# Interface mutations in a minibinder against a bacterial Rieske 2Fe-2S domain-containing protein

The starting design was a three-helix minibinder of 67 residues, modelled against strands and loops of a bacterial Rieske 2Fe-2S domain-containing protein. All structures and binding effects were computed, and would need confirmation by experiment.

Target sequence: MKHGEFIRVCSLDEVPAGEARAFTVEGYDIAIFNTGDELYAIENRCPHMGAELAEGEMIDRTVCCHEHGWVIDLETGEVVDQEESGVATFPVQVKDGEILVQLA

Starting binder sequence: QSIQARGRRRLFALYRRYVAGELDFREIVRILRRELRSRMSPAELEQFLRSVEKVFEHLVRRRAAAQ

Predicted structure:
Amino acid sequence: MKHGEFIRVCSLDEVPAGEARAFTVEGYDIAIFNTGDELYAIENRCPHMGAELAEGEMIDRTVCCHEHGWVIDLETGEVVDQEESGVATFPVQVKDGEILVQLA
Amino acid sequence: QSIQARGRRRLFALYRRYVAGELDFREIVRILRRELRSRMSPAELEQFLRSVEKVFEHLVRRRAAAQ
Repeated sequence: MKHGEFIRVCSLDEVPAGEARAFTVEGYDIAIFNTGDELYAIENRCPHMGAELAEGEMIDRTVCCHEHGWVIDLETGEVVDQEESGVATFPVQVKDGEILVQLA
Repeated sequence: QSIQARGRRRLFALYRRYVAGELDFREIVRILRRELRSRMSPAELEQFLRSVEKVFEHLVRRRAAAQ
């Protein structure tokens, strides 16, 4: 199996520090989070009921789903306080002011 | 938006004060218990506060590792 190339998603300016945005890229629903220090890309759907994680509240390297409050680690995709599989994560790069992600 | 989600958002706000040195964890628990006791059954509240502890410990551990 080949890993995909990094694919351009948006300009860095579209995801300001402390904010997150959702994008559909190659059929994937991706949430990009900017913590101010780093960028993270994960599946945009909470494993509980499918709420959009880009709409959740960030703190440090986590996001809290706005519907039922599940907390997801942005680096690992794990659900912090539930025995659940979590969400997929995707490597992120910034190149020439653009955010790129590597999809499966 | 569920009461659990609102409670977690409240935890995040209190955690920011913890990071700023303004509160400790015992004070966070007291505040959350006071604010939520009329909105959850006692059993629900105790389960929620156990989850709060797990989330808090995770945040603290990850922040220390990043330093």

Helices 1 and 3 covered a hydrophobic patch formed by target I59, C64 and V71, with binder F12 at its centre. Binder arginines paired with an acidic rim of target E57, D60, D73, E75 and D81, while the binder's N-terminus lay along target E67 and H68.

Each variant was made from, and compared with, the best design so far, called the reference. Below, target residues are labelled as such, and all others belong to the binder.

## Helix 1 and the edges of the interface

The first variant combined Q1→T, A5→S and Y15→M. Q1 had grazed target H66 and E67, A5 had rested on target H68, and Y15 had lain against target I59 while hydrogen-bonding to target D60. Predicted binding deteriorated versus the reference. No reliable pose emerged, so the new contacts were unknown. Loss of the aromatic ring over target I59 was one possible cause.

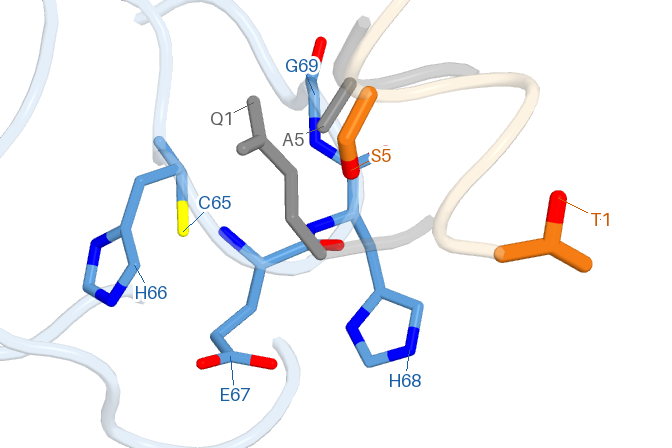
A5→S and Q1→T laid onto the earlier pose beside target H66, E67 and H68, with old side chains gray, new ones orange and target residues blue. Dashes in these pictures mark polar contacts in a single prediction; the discussion ignores those that don't recur across predictions.

F12→L, R16→A and L59→F were made together. F12 had contacted target E57, M58, I59, C64 and V71. R16 had formed a salt bridge with target E57, hydrogen-bonded to the target M58 backbone and touched target I59, while L59 had met target I59 and T62. In simulations of the complex, this variant bound far less favorably than the reference. It could not be placed with confidence, but shrinking two side chains and enlarging another may have spoiled the fit around target I59.

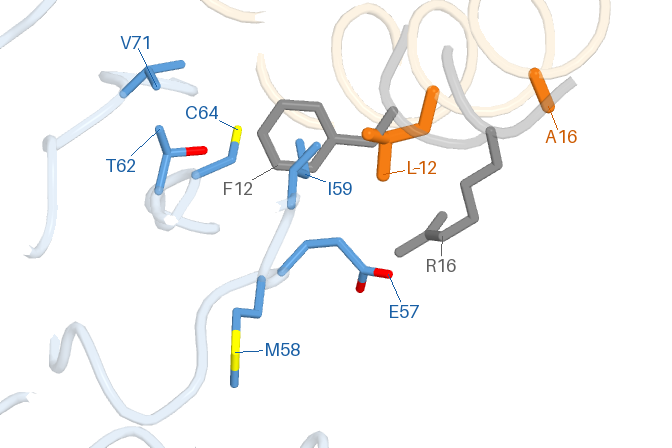
F12→L and R16→A, with target E57, M58, I59, C64 and V71.

Y15→A and S51→V removed the tyrosine beside target I59 and D60 and a serine that had hydrogen-bonded to target D81. In essence, the pair pushed predicted binding downward. The resulting pose was uncertain. Alanine probably left target I59 less covered, and valine had no polar group to offer the aspartate.

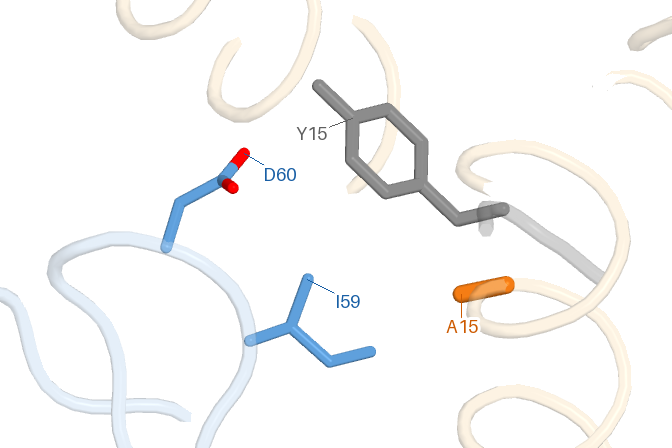
Y15→A, with target I59 and D60.

R9→F and R63→D replaced arginines that had formed salt bridges with target E57 and D60, respectively. Once these mutations were made, the binder was predicted to hold the target far more loosely. No dependable model of the complex resulted. Both positive charges were gone from the acidic rim, and the new aspartate may also have repelled target D60.

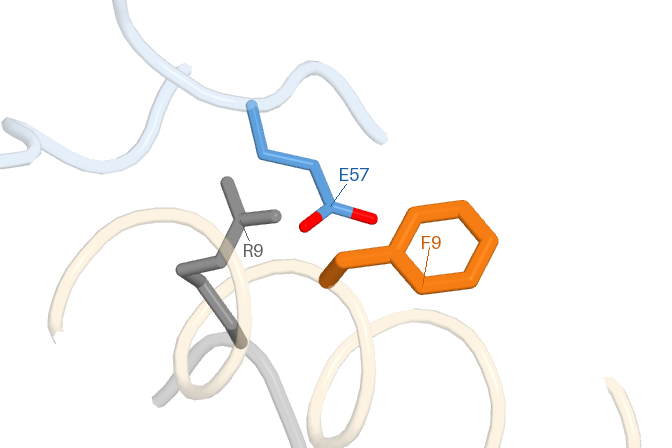
R9→F laid onto the earlier pose, with target E57.

R63→S and A66→E altered the C-terminal end, where R63 had paired with target D60 and A66 had only brushed target R61. Given these mutations, the model expected diminished binding. The new contacts could not be assigned. A plausible reading was that any attraction between E66 and target R61 failed to compensate for the missing salt bridge.

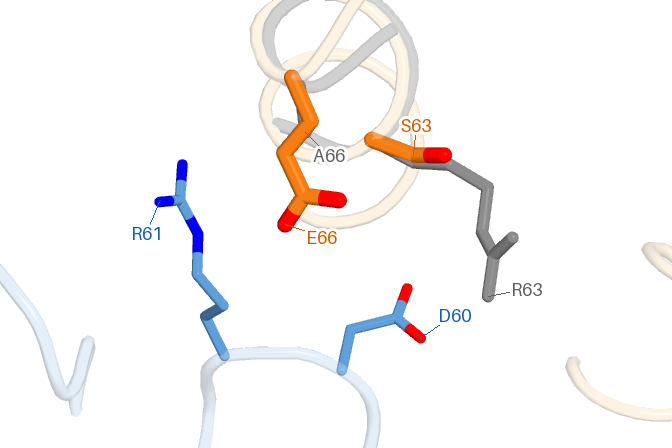
A66→E and R63→S, with target D60 and R61.

R8→M and R17→E both lay in helix 1. R8 had stretched across target C64, G69 and V71, with a hydrogen bond to the target G69 backbone and a salt bridge to target D81. R17 had made no lasting contact with the target. The computed result was a large improvement, and this variant became the reference.

M8 rested on target C64 and V71. Elsewhere, K54 gained a salt bridge to target D81, V55 exchanged target D81 for target V80, and R9 kept its salt bridge to target E57 but lost its packing there. Methionine plausibly suited the hydrophobic patch because it covered the surface without the cost of burying a charge. A contribution from R17→E could not be excluded.

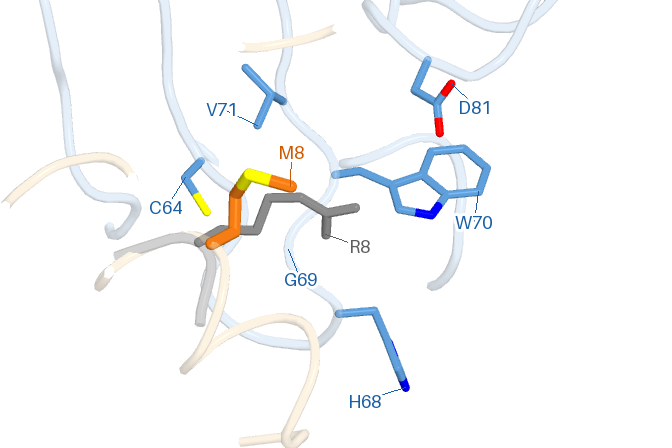
R8→M, with target C64, G69, V71 and D81.

## The central patch and its acidic rim

R16→H and R62→Q were introduced on the background of M8 and E17. R16 had engaged target E57, M58 and I59. R62 had formed salt bridges with target D73 and E75, and a backbone hydrogen bond to the like-charged target R61. Predicted binding held roughly steady versus the reference, which was retained.

H16 kept only the contact with target I59, while Q62 lay against target R61 and hydrogen-bonded to it and to target D73. The polar links from Y15 to target D60 and from S51 and K54 to target D81 disappeared. Relief of repulsion near target R61 may have offset these losses.

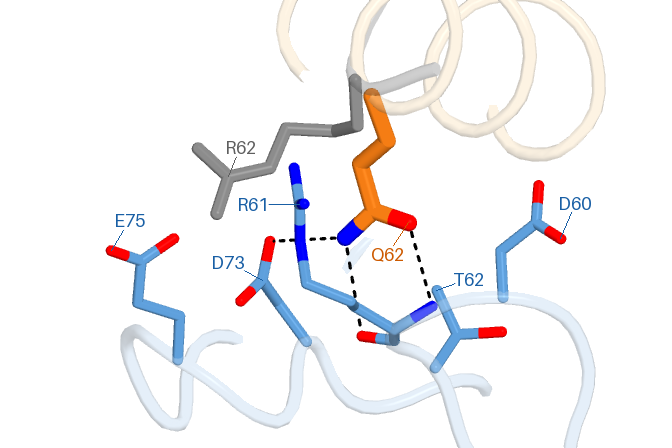
R62→Q, with target R61, D73 and E75.

S2→L was paired with L59→Y. S2 had hydrogen-bonded to the target E67 backbone and touched target H68, and L59 had sat on target I59 and T62. The simulated complex was far less favorable than that of the reference. L2 made no stable contact, while Y59 met target D60 and hydrogen-bonded to target T62. A5 and M8 lost their packing, and F12 reached toward target C65, H66 and G69. This suggested that helix 1 had shifted, through loss of its N-terminal anchor, the bulk of the tyrosine, or both.

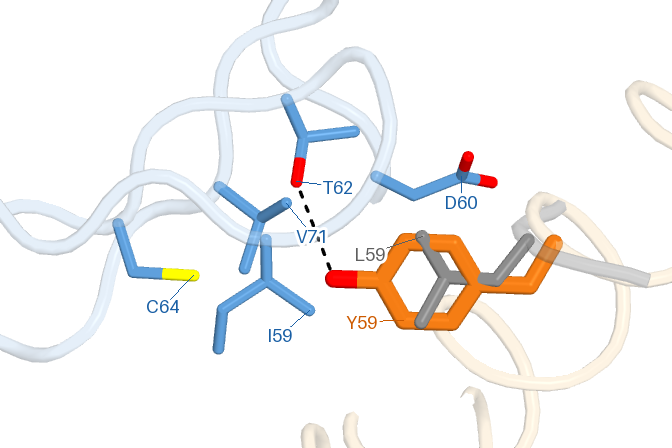
L59→Y, with target I59, D60 and T62.

A5→E, F12→Y and R63→K changed the alanine on target H68, the phenylalanine on the central patch and the arginine paired with target D60. Overall, they drove predicted binding sharply downward. E5 spread along target H66 to G69, Y12 kept the ring's contacts and added a hydrogen bond to target T62, and K63 preserved the salt bridge. The contacts therefore did not explain the decline, although partly burying a carboxylate or a hydroxyl could have been costly.

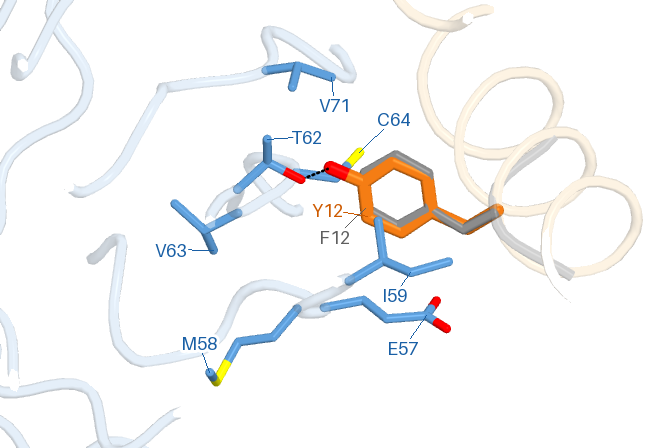
F12→Y, with target I59, T62, C64 and V71.

R62→H and A66→I affected the arginine that bridged target D73 and E75 and the alanine that skimmed target R61. With both in place, the binder was predicted to bind about as before, and the reference stood. H62 leaned on target R61, I66 found no steady partner, and S51 and K54 lost their polar links to target D81. As with glutamine, the result suggested that the salt bridges of R62 brought little net benefit so close to a target arginine.

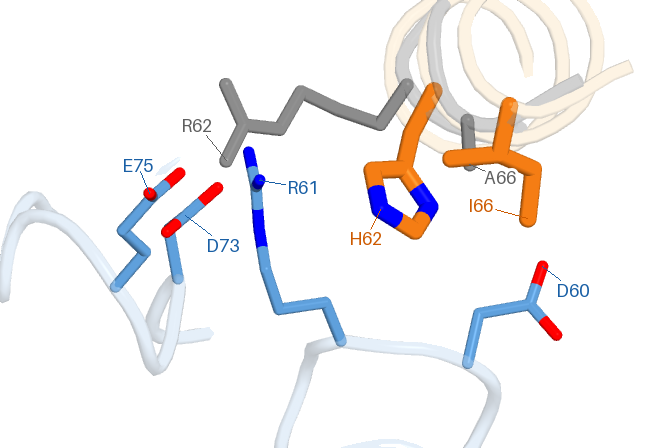
R62→H and A66→I, with target R61, D73 and E75.

F12→L, R62→E and R63→E replaced the central ring and reversed the charges facing target D73, E75 and D60. For this combination, the model expected greatly diminished binding. L12 reached only target I59. Both glutamates lay near target D60, and E62 also approached target D73. Reduced coverage of the patch and repulsion from the rim were both likely causes, but could not be separated.

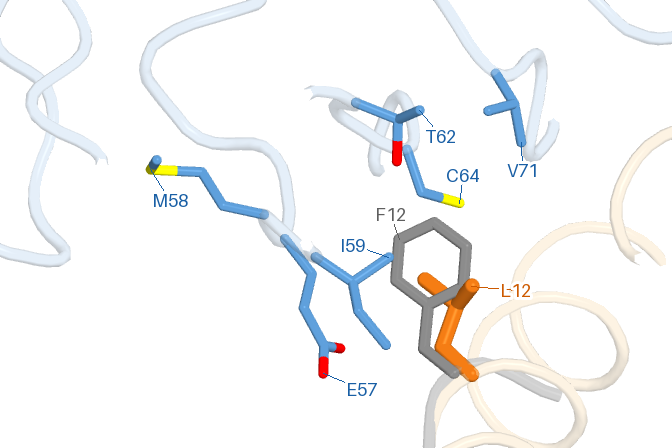
F12→L, with target E57, M58, I59, C64 and V71.

## Helix 3 and the flanking target loops

S51→N and K54→S changed two partners of target D81, which had accepted a hydrogen bond from S51 and formed a salt bridge with K54. The prediction was a regression from the reference. N51 scarcely reached the aspartate, and S54 touched it without a charge pair. Losing both polar interactions, with nothing gained elsewhere, probably accounted for the decline.

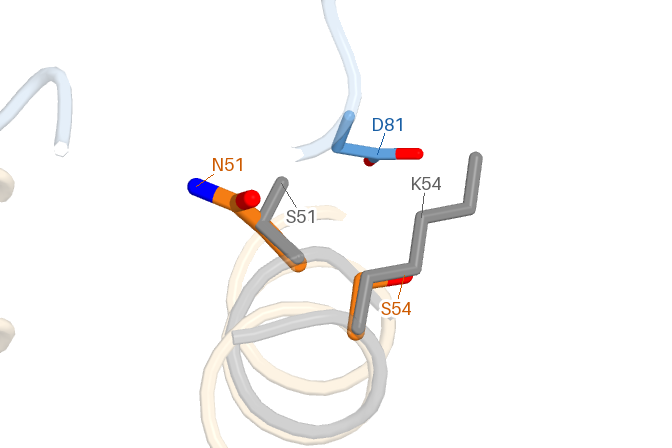
K54→S and S51→N, with target D81.

The next variant carried S2→T, R9→Q and V55→F. S2 had held target E67 and H68, R9 had paired with target E57, and V55 had nestled against target V71 and V80. Computed binding deteriorated severely versus the reference. T2 reproduced the serine's contacts, but Q9 only grazed target E57 and H66, and F55 lay on target I59 and V71. The lost salt bridge and the added bulk at position 55 thus seemed likelier causes than the threonine.

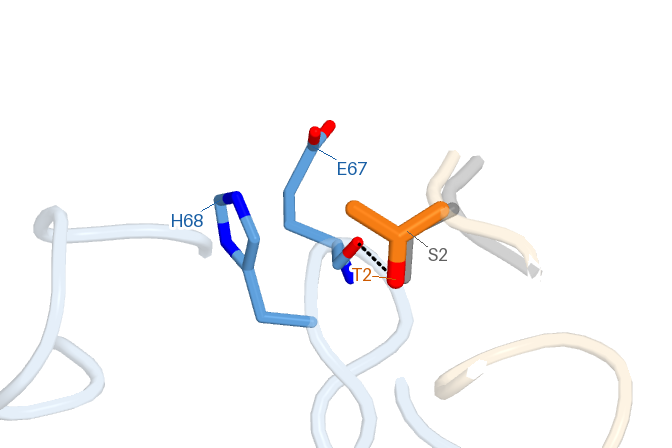
S2→T, with target E67 and H68.

R9→T, K54→H and V55→I replaced the salt-bridge partners of target E57 and D81, along with the valine on target V71 and V80. In simulation, the variant bound much less favorably than the reference. T9 made only marginal contact with target E57 and C64, H54 hydrogen-bonded to target D81, and I55 kept the valine's partners. Removal of positive charge from the rim was the simplest interpretation, consistent with the other R9 replacements.

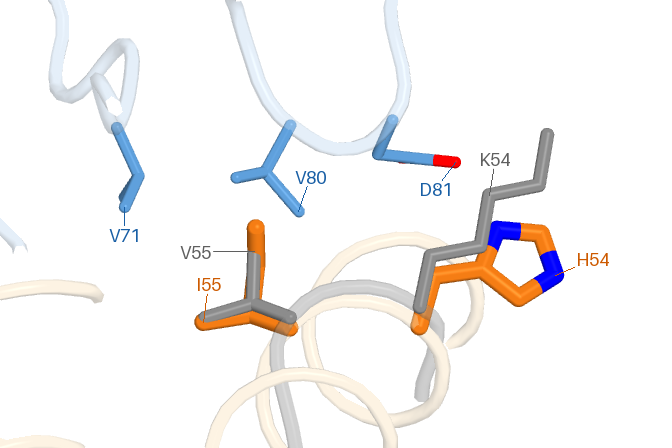
V55→I and K54→H, with target V71, V80 and D81.

## The interface periphery and the face of helix 1

L11→F, R26→E and Q47→R placed one mutation in each helix, at positions with no steady target contact. Taken together, they pushed predicted binding upward, and the variant became the reference.

None of the new residues engaged the target consistently. V55 gained contact with target D81 and L59 with target D60, while the hydrogen bonds of Y15 and S51 and the salt bridge of K54 were lost. These changes offered no clear explanation. F11 might have adjusted the packing between helices, or the redistributed charge might have suited the acidic target surface.

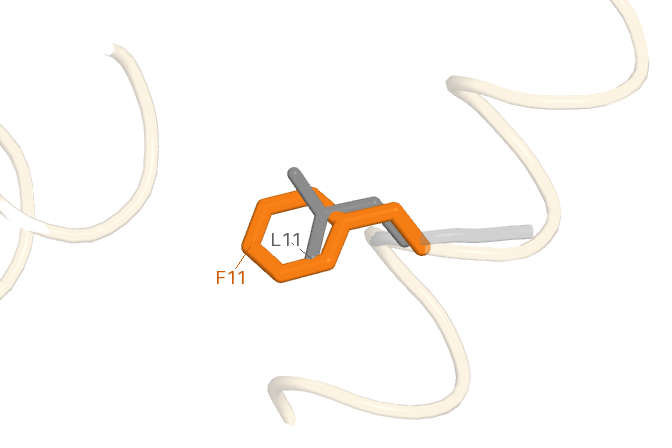
L11→F, with no target residue near enough to be drawn.

Q1→R and A5→Q were then made on this reference, in which Q1 had hydrogen-bonded to the target H66 backbone and A5 had touched target H68. Once so mutated, the binder was expected to bind more loosely. R1 kept the hydrogen bond and added packing against target H66, and Q5 extended along target H66 to G69. The broader contact did not explain the loss. As with the earlier glutamate, a long polar side chain at position 5 may have fitted poorly against this loop.

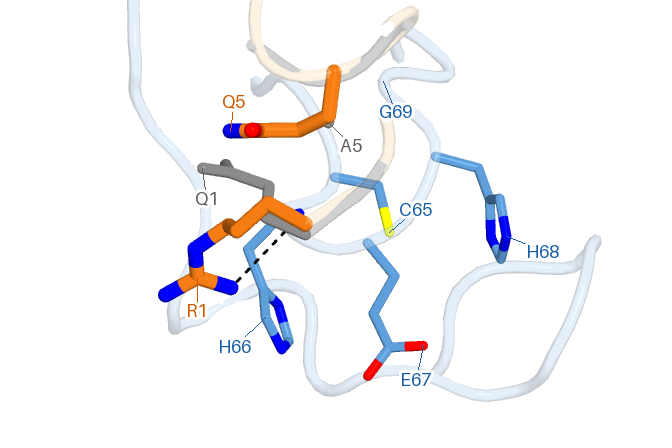
A5→Q and Q1→R, with target H66, E67, H68 and G69.

Q4→S, F12→H and Y15→F all lay along helix 1. Q4 had lightly touched target H68 and G69, F12 had spanned the central patch, and Y15 had rested on target I59. Given these mutations, the model expected weaker binding. S4 only brushed target H68, H12 contacted target I59 alone, and F15 scarcely reached target D60. R16 also lost its hold on target M58 and I59. The smaller, more polar histidine probably covered the patch less well, although its effect was not isolated.

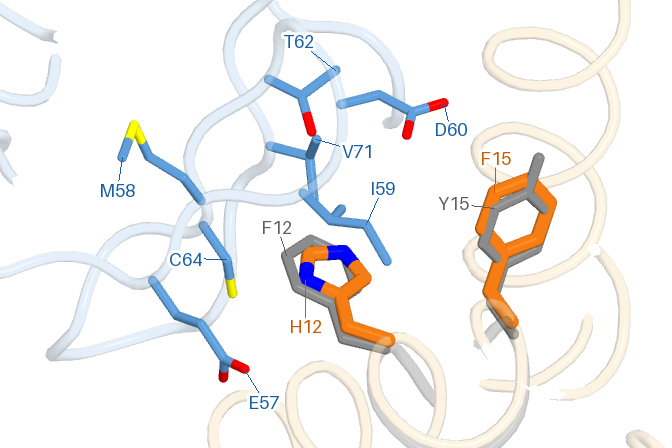
F12→H and Y15→F, with target M58, I59, D60, C64 and V71.

## The interface as a whole

The best design overall carried R8→M, L11→F, R17→E, R26→E and Q47→R. It was predicted to bind far better than the starting design, and its interface was modelled with confidence.

Final binder sequence: QSIQARGMRRFFALYREYVAGELDFEEIVRILRRELRSRMSPAELERFLRSVEKVFEHLVRRRAAAQ

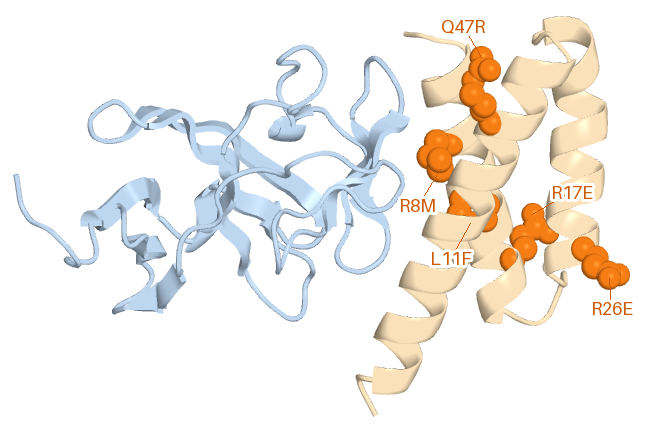
The final complex, with the target pale blue, the binder pale orange and the side chains that differ from the start as orange spheres.

Because every variant combined mutations, the preferences at single positions remained inferences. The predictions favored nonpolar coverage of target I59, C64 and V71, supplied by M8, F12, V55 and L59, with Y15 at the edge. Phenylalanine appeared best at position 12, as variants with leucine, histidine or tyrosine all fared worse. At the N-terminus, the models favored a small hydroxyl-bearing residue at position 2 beside the target E67 backbone, and alanine at position 5 against target H68.

Around the rim, the predictions favored arginine at position 9 for target E57 and at position 63 for target D60, with S51 and K54 near target D81. H58 contacted target D73 and V80 but was never varied. Position 62 tolerated glutamine or histidine, and position 16 tolerated histidine. The models argued against acidic residues facing the rim, aromatic bulk at positions 55 and 59, long polar side chains at position 5, and charged or polar groups on the hydrophobic centre, even where these added contacts.